# Mutations in an antibody Fv directed at an RNA-binding S4 domain-containing protein

Target, the RNA-binding S4 domain-containing protein from Hyphomicrobiales: MAAARPEEASPDRARLDVWLWRARVVKTRALAARLAESGHVRVNGRRTTAPGRGVRTGDVLTIALESTVRVLRVADLGARRGPPSEARGLFVELGAAAPLN

Starting Fv, numbered sequentially along each chain: VH: QVQLVQSGAEVKKPGESLKISCKGSGYSSTSKYVGWVRQKPGKGLEWVGIIDTDESKTRYSPSFQGLVTFSADKSSSTAYLQWSSLQASDTAIYYCARLSDSYLSSGLGVWGQGTTVTVSS VL: QSVLTQPPSASGTPGQRVTISCSGGSSNIGLAGVNWYQQLPATAPKLLIYNDDERPSGVSDRFSGSKSGTSASLAISGLQSVDEADYFCAAFDVSLNAYLFGGGTKLTVL

Predicted starting complex, target first:
Amino acid sequence: MAAARPEEASPDRARLDVWLWRARVVKTRALAARLAESGHVRVNGRRTTAPGRGVRTGDVLTIALESTVRVLRVADLGARRGPPSEARGLFVELGAAAPLN
Amino acid sequence: QVQLVQSGAEVKKPGESLKISCKGSGYSSTSKYVGWVRQKPGKGLEWVGIIDTDESKTRYSPSFQGLVTFSADKSSSTAYLQWSSLQASDTAIYYCARLSDSYLSSGLGVWGQGTTVTVSS
Amino acid sequence: QSVLTQPPSASGTPGQRVTISCSGGSSNIGLAGVNWYQQLPATAPKLLIYNDDERPSGVSDRFSGSKSGTSASLAISGLQSVDEADYFCAAFDVSLNAYLFGGGTKLTVL
């Protein structure tokens, strides 16, 4: 799809919406796309609205969710949406932002 | 149209308790985040914290942790800020405000008129 | 001293463009959106800009926001006497787990 940039998925990149779904940040691929489209995800501090934006290991994502803000460093792109233990291996949580008490 | 109406001005002595209110209208449905902001006389804005009024979950600024308590009553669409023991340094205007959307890091889009709290002996 | 640093004052003449800076850090402005508030004398604050550069409905397009790295700027074009107010930047800080306000800038229209 020529109109879709940033970069298409490749061995060293995954789509933002796919990665958010693999990492279990959201429950479905559709919710991941909507989260990205809404402008509530930043990649290395820059807001994006493109669900297909390429992300790489080392990128820092700031994700504004309904009840919290998460800051995740991408540690692995993953190959699938696996169980929670596999999903936790896809990132390092950098922020101290805790859920509301 | 969303509005926030706060309770009236308070004159208190040190050591007294106080509970002030912030009543919303036009949002009796699911909208839920109310933030509290302090402004001391002649000073800037300070974030006190935020409450999820549906679940009564809270987050306080580190500067206010242990000093104030938030609560909410869903049936009346009212959020509360309270002190168990006021100090003179609590003298300020206290605003409630609502997130511009449902995300915690969003701006405070709707503000109450403020409640002036004066604590003096 | 506020974590988000603003000049304490700014001024301009009617019709000018004025900018107000906000300097923060990698755990706040560098990662999160910047909001701007206007506080007219003796009134509650009003949201002018959110998410770095977006305007709420009803806010004049004379107000604009921008961000570079860990710094943000509010610009007011076509300055009017009714713009005389205090202006505050704000951002969430993920390390402090807290919403931060800048110290505020008093804008005088000359």

All structures and binding effects described here were predicted by computation, not measured.

## Step 1: VL A32D

VL Ala32, in CDR-L1, grazed target Arg42. The A32D variant was predicted to associate far less readily than the starting design, which remained the current lead. No reliable pose emerged, a result the contacts did not explain, since aspartate might have complemented the arginine.

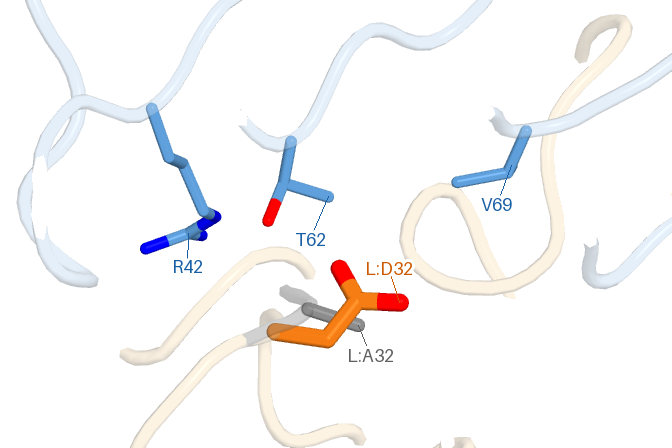
VL A32D with target Arg42, Thr62 and Val69 (old side chain gray, new orange, target blue). Throughout, dashed lines are the polar contacts of just the one model drawn; the text follows the consensus of the predictions, so the two can differ.

## Step 2: VH L104F and VL L31I

VH Leu104, in CDR-H3, lightly touched target residues Leu65 to Thr68. VL Leu31 contacted target Val71 and hydrogen-bonded through its backbone to Thr62. With both mutations, predicted binding was enhanced, and the variant became the current lead. VH Phe104 settled against target Ser67 and Thr68, while VL Ile31 added packing on Thr62. Either closer fit could have contributed.

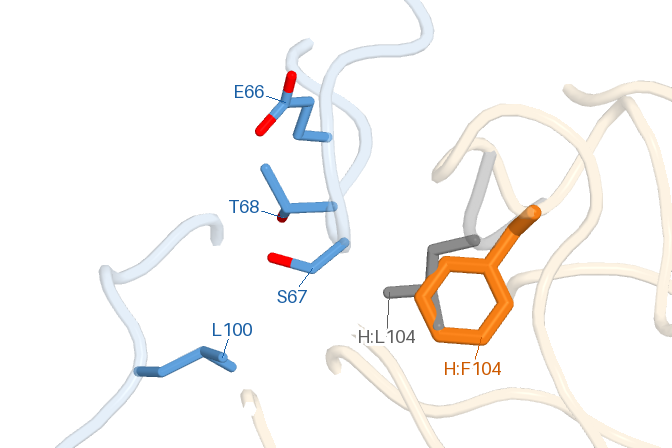
VH L104F with target Glu66, Ser67, Thr68 and Leu100.

## Step 3: VH S56D and Y103Q

VH Ser56 brushed target Asn101, and VH Tyr103 lay against target Leu35, His40, Ala64, Leu65 and Glu66. These mutations were expected to loosen the Fv's hold greatly and were dropped. No dependable pose was found. Losing the broadly packed ring was a plausible cause, although the added charge could also have mattered.

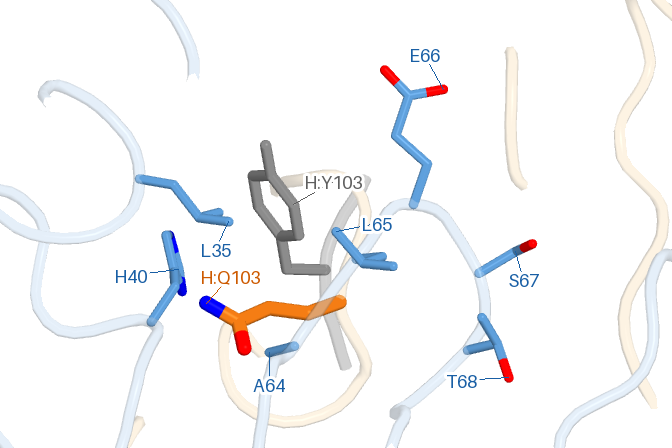
VH Y103Q, overlaid on the earlier pose, with target Leu35, His40 and Ala64 to Thr68.

## Step 4: VH K32Y and F104W

VH Lys32 grazed target Glu66, and VH Phe104 rested on target Ser67 and Thr68. The double mutant was modelled as engaging far less tightly than the current lead and was discarded. VH Tyr32 found no stable partner, VH Trp104 contacted target Ala64, Thr68 and Val69, and VL Ile31 lost its packing. The larger rings may have unsettled the interface.

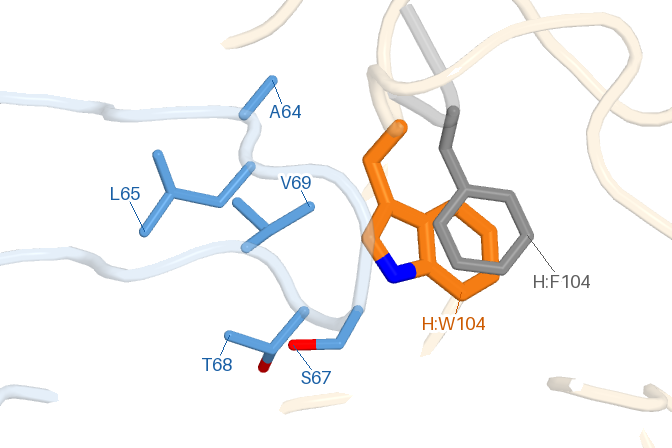
VH F104W with target Ala64, Leu65, Ser67, Thr68 and Val69.

## Step 5: VH R59S and VL S95N

VH Arg59, in CDR-H2, hydrogen-bonded to the backbone of target Ser67 and Ala98 and lay against Leu100. VL Ser95 brushed target Ala96. With these mutations, the predicted complex was far less stable, and neither was kept. The pose became uncertain, perhaps because serine could not match the reach of arginine, although S95N was not tested separately.

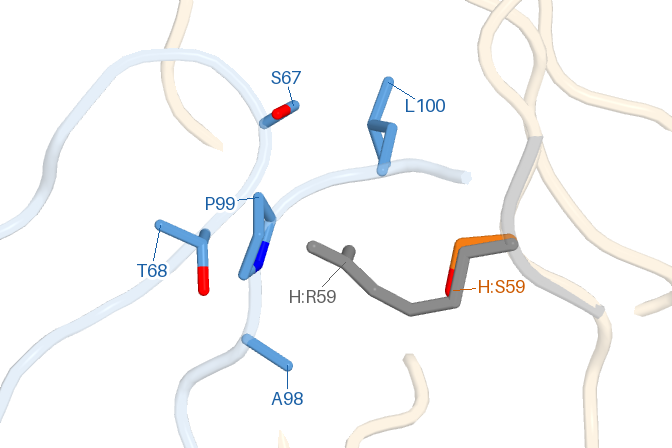
VH R59S, overlaid on the earlier pose, with target Ser67, Thr68 and Ala98 to Leu100.

## Step 6: VL D53W

VL Asp53, in CDR-L2, formed a salt bridge with target Arg47. D53W was expected to weaken the complex greatly and was rejected. No reliable pose remained. A bulky neutral ring probably suited this basic patch less well than a carboxylate.

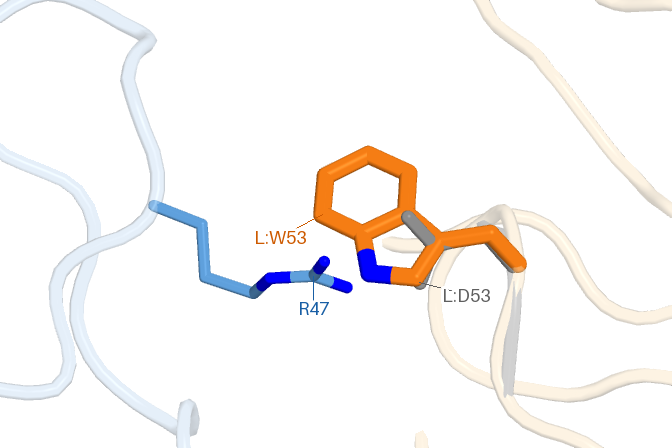
VL D53W, overlaid on the earlier pose, with target Arg47.

## Step 7: VH Y103F

VH Tyr103 spanned target Leu35, His40 and Ala64 to Glu66. The Y103F variant was predicted to associate less readily than the current lead and was set aside. VH Phe103 made no lasting contact, and VH Tyr33 lost target Glu66 and Ser67. Since only a hydroxyl was removed, polarity seemed to help position the ring.

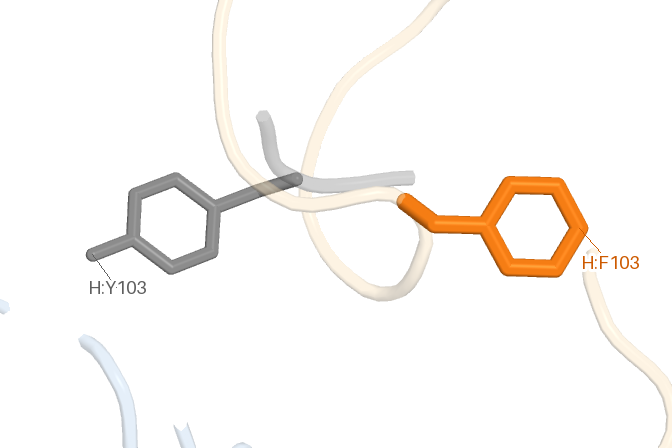
VH Y103F, with the earlier Fv overlaid on the new pose and no target residue near enough to draw.

## Step 8: VH Y103H and S105T

VH Tyr103 was replaced again, together with VH Ser105, which hydrogen-bonded to target His40. In the presence of both mutations, computed binding was greatly enhanced, making this the current lead. VH His103 packed against target Ala64 and hydrogen-bonded to the backbone of Leu65 and Thr68, whereas VH Thr105 only grazed target Val69. VH Ile50, Arg59 and Phe104 gained contacts with target Leu100, Pro99 and Ala97, respectively. A compact polar ring may have allowed better seating, although neither mutation was isolated.

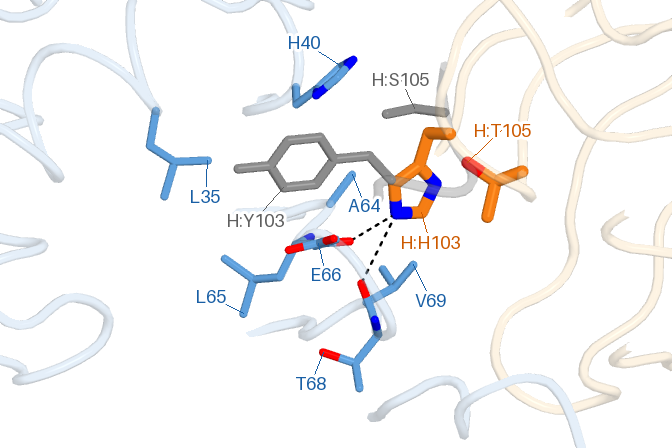
VH Y103H and S105T with target Leu35, His40, Ala64 to Glu66, Thr68 and Val69.

## Step 9: VH F104M and VL N51T

VH Phe104 now touched target Ser67 to Val69, Ala97 and Leu100, and VL Asn51 hydrogen-bonded to target Arg42. The mutations were predicted to loosen the Fv's grip sharply and were not retained. VH Met104 had no persistent contact, and VL Thr51 lay against target Arg47 instead. Loss of either the ring or the hydrogen bond could have been responsible.

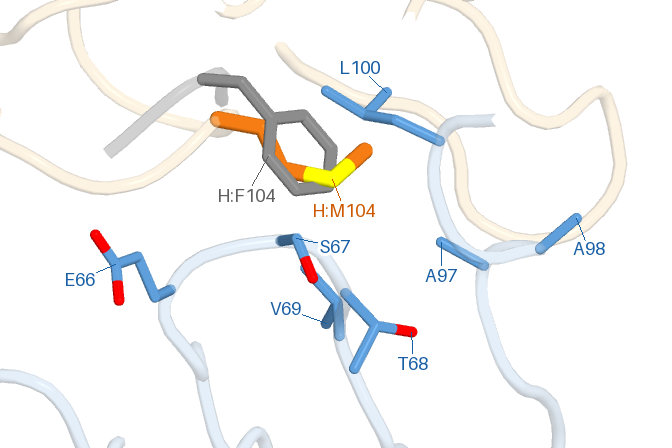
VH F104M with target Glu66 to Val69, Ala97, Ala98 and Leu100.

## Step 10: VH D101P and VL I31V

VH Asp101 brushed target His40, while VL Ile31 contacted target Thr62 and Val71. The Fv bearing both mutations was expected to bind far less tightly than the current lead and was dropped. VH Pro101 made no stable contact, and the shorter VL Val31 kept its backbone bond to target Thr62 but lost Val71. Proline may also have distorted CDR-H3.

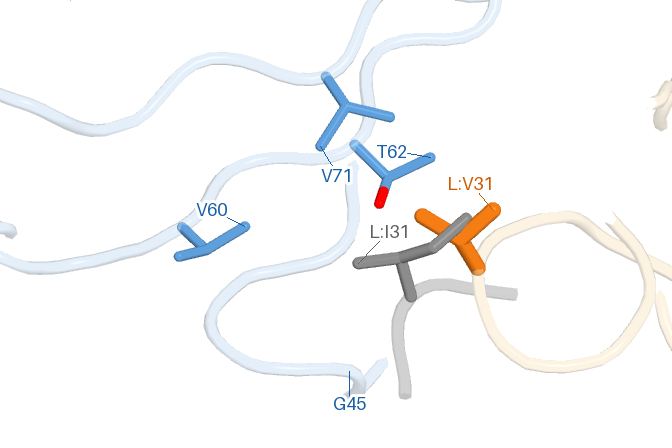
VL I31V with target Gly45, Val60, Thr62 and Val71.

## Step 11: VH F104W and VL I31Y

VH Phe104 bridged the target's Ser67 loop and C-terminal segment, and VL Ile31 rested on target Val71. With both enlarged, the modelled complex was about as stable as before, and the current lead stood. VH Trp104 kept most contacts and hydrogen-bonded to the target Ser67 backbone, while VL Tyr31 also reached target Val60. Tryptophan was thus tolerated here, so the loss in step 4 may have reflected K32Y or the different background.

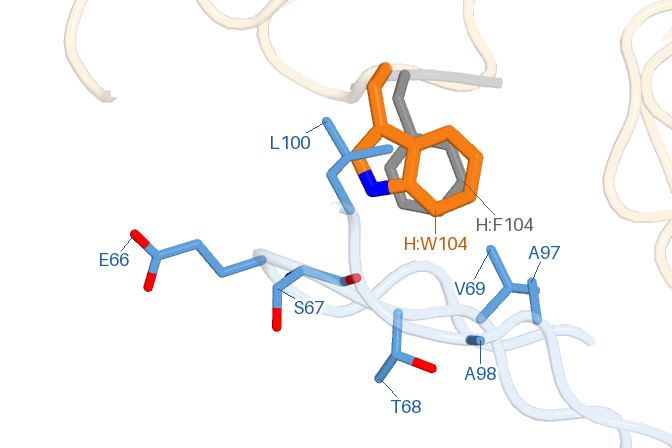
VH F104W with target Glu66 to Val69, Ala97, Ala98 and Leu100.

## Step 12: VH S28T

VH Ser28, in CDR-H1, had no consistent target contact. S28T was expected to leave the complex essentially unchanged and was not adopted. Threonine likewise found no partner, as suited a position outside the interface.

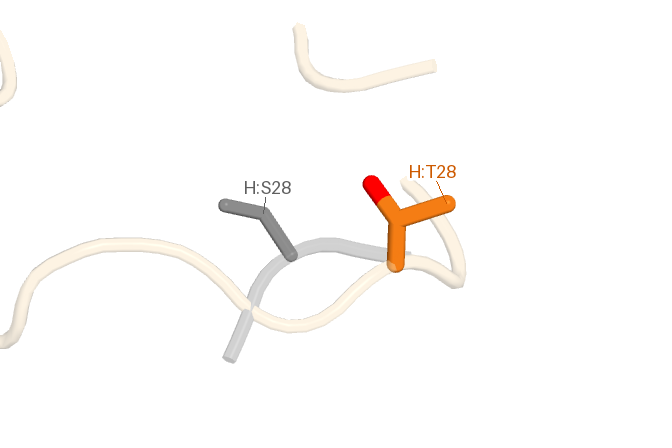
VH S28T, with no target residue near enough to draw.

## Step 13: VH K57T and H103M

VH Lys57 lay along target Leu100 and Asn101, and VH His103 bonded to the backbone of target Leu65 and Thr68. The variant was predicted to associate far less readily than the current lead and was discarded. Its pose was unresolved. Methionine could not donate the histidine's hydrogen bonds and threonine lacked the lysine's length, so either might have been costly.

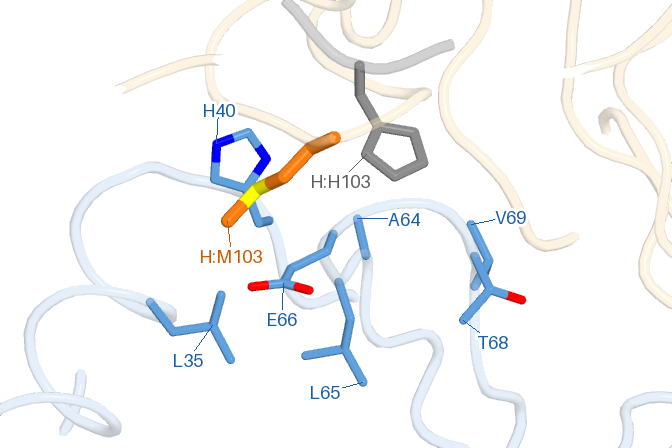
VH H103M with target Leu35, His40, Ala64 to Glu66, Thr68 and Val69.

## Step 14: VH F104M

VH Phe104, which touched target Ser67 to Val69, Ala97 and Leu100, was this time mutated alone. With F104M, predicted binding was greatly diminished, and phenylalanine was kept. VH Met104 held target Ser67 and Thr68 and gained a backbone bond to Glu66, but lost Val69, Ala97 and Leu100. A broad ring seemed necessary to span both segments, and its loss could alone have accounted for step 9.

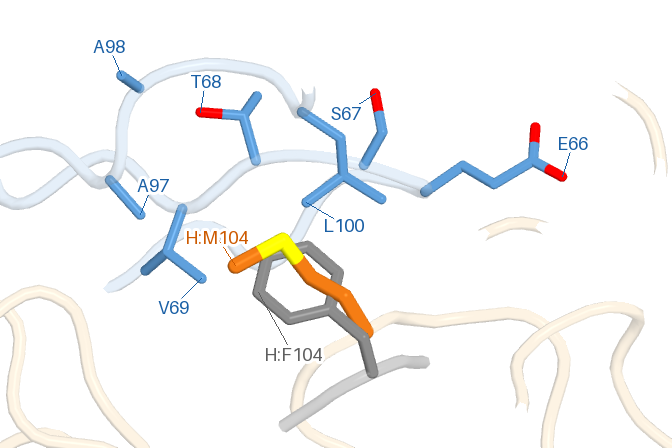
VH F104M with target Glu66 to Val69, Ala97, Ala98 and Leu100.

## Step 15: VL G33F and F92L

VL Gly33 grazed target Arg42, and VL Phe92, in CDR-L3, rested on target Ala97. The pair was expected to loosen the Fv's hold considerably and was rejected. VL Phe33 contacted target His40, Arg42, Thr62 and Ala64, and VL Leu92 moved to target Ala96. The pose shifted, and VH Tyr33, Ile50 and Lys57 all lost target Leu100. Bulk in place of glycine may have displaced the Fv, although F92L could have contributed.

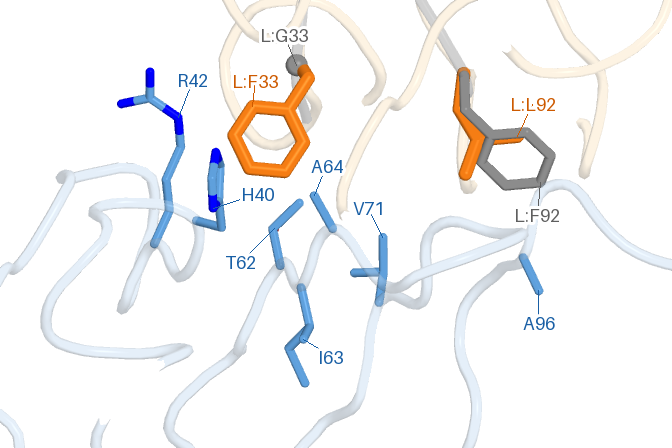
VL G33F and F92L, with the earlier Fv overlaid on the new pose, and target His40, Arg42, Thr62 to Ala64, Val71 and Ala96.

## Step 16: VL A32M

VL Ala32 still only brushed target Arg42. The A32M Fv was modelled as engaging more tightly than the current lead and replaced it. VL Met32 lightly touched target Arg42 and Thr62, while VL Asn51 lost its bond to Arg42. These contacts did not explain the gain, though a flexible neutral side chain apparently fitted better than the aspartate of step 1.

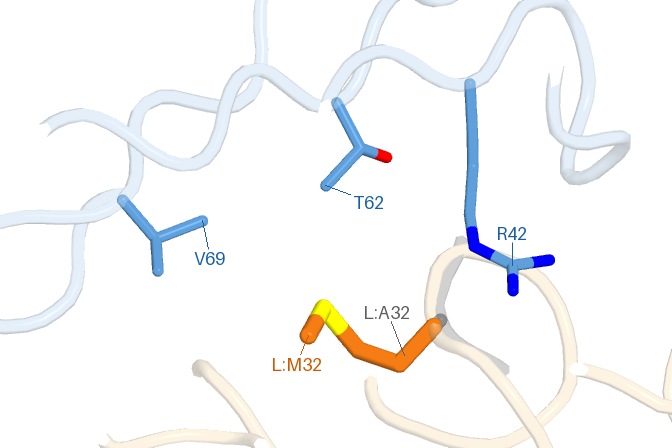
VL A32M with target Arg42, Thr62 and Val69.

## Step 17: VL V94F

VL Val94, in CDR-L3, sat against target Val71 and Ala96. With V94F, the predicted complex was far less stable, and valine was retained. VL Phe94 kept target Val71 but exchanged Ala96 for Gly95, suggesting that the ring was too large to sit as valine had.

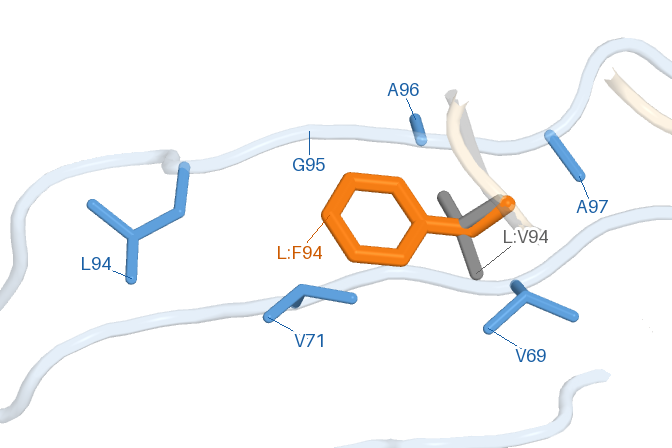
VL V94F with target Val69, Val71 and Leu94 to Ala97.

## Final design and target preferences

The best design, from step 16, carried VH Y103H, L104F and S105T with VL L31I and A32M. It had a confidently modelled interface and was predicted to bind far better than the starting Fv.

Final sequence: VH: QVQLVQSGAEVKKPGESLKISCKGSGYSSTSKYVGWVRQKPGKGLEWVGIIDTDESKTRYSPSFQGLVTFSADKSSSTAYLQWSSLQASDTAIYYCARLSDSHFTSGLGVWGQGTTVTVSS VL: QSVLTQPPSASGTPGQRVTISCSGGSSNIGIMGVNWYQQLPATAPKLLIYNDDERPSGVSDRFSGSKSGTSASLAISGLQSVDEADYFCAAFDVSLNAYLFGGGTKLTVL

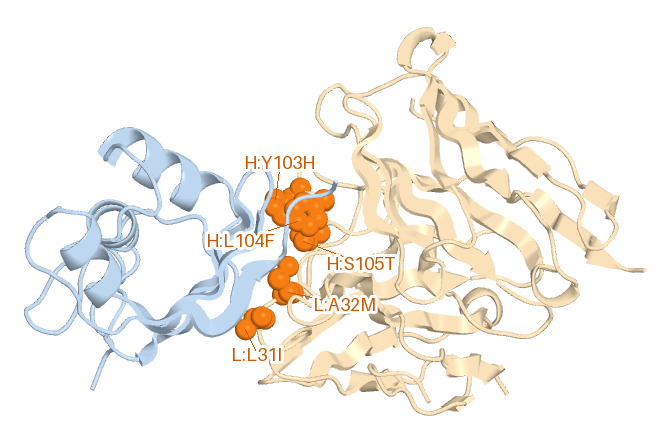
The final complex, with the target pale blue, the Fv pale orange and mutated side chains as orange spheres.

The predictions favored a CDR-H3 fitted to target Ala64 to Thr68, with a compact hydrogen-bonding ring at VH 103 and an aromatic ring at VH 104 that also reached target Ala97 and Leu100. Target Leu100 was enclosed by VH Tyr33, Ile50, Lys57 and Arg59, with the long arginine also bonding to the target backbone.

On VL, they favored isoleucine or possibly tyrosine at 31 and a small branched residue at 94, both against target Val71, along with neutral methionine at 32. Acidic CDR-L2 residues suited target Arg42 and Arg47, which paired with VL Asp52 and Glu54 in the final model.

The predictions argued against phenylalanine at VH 103, methionine at VH 104, aspartate at VL 32, and large rings at VL 53 or 94. Shortening VH 57 or 59, proline at VH 101 and bulk at VL 33 were also disfavored, though only in combination with other mutations.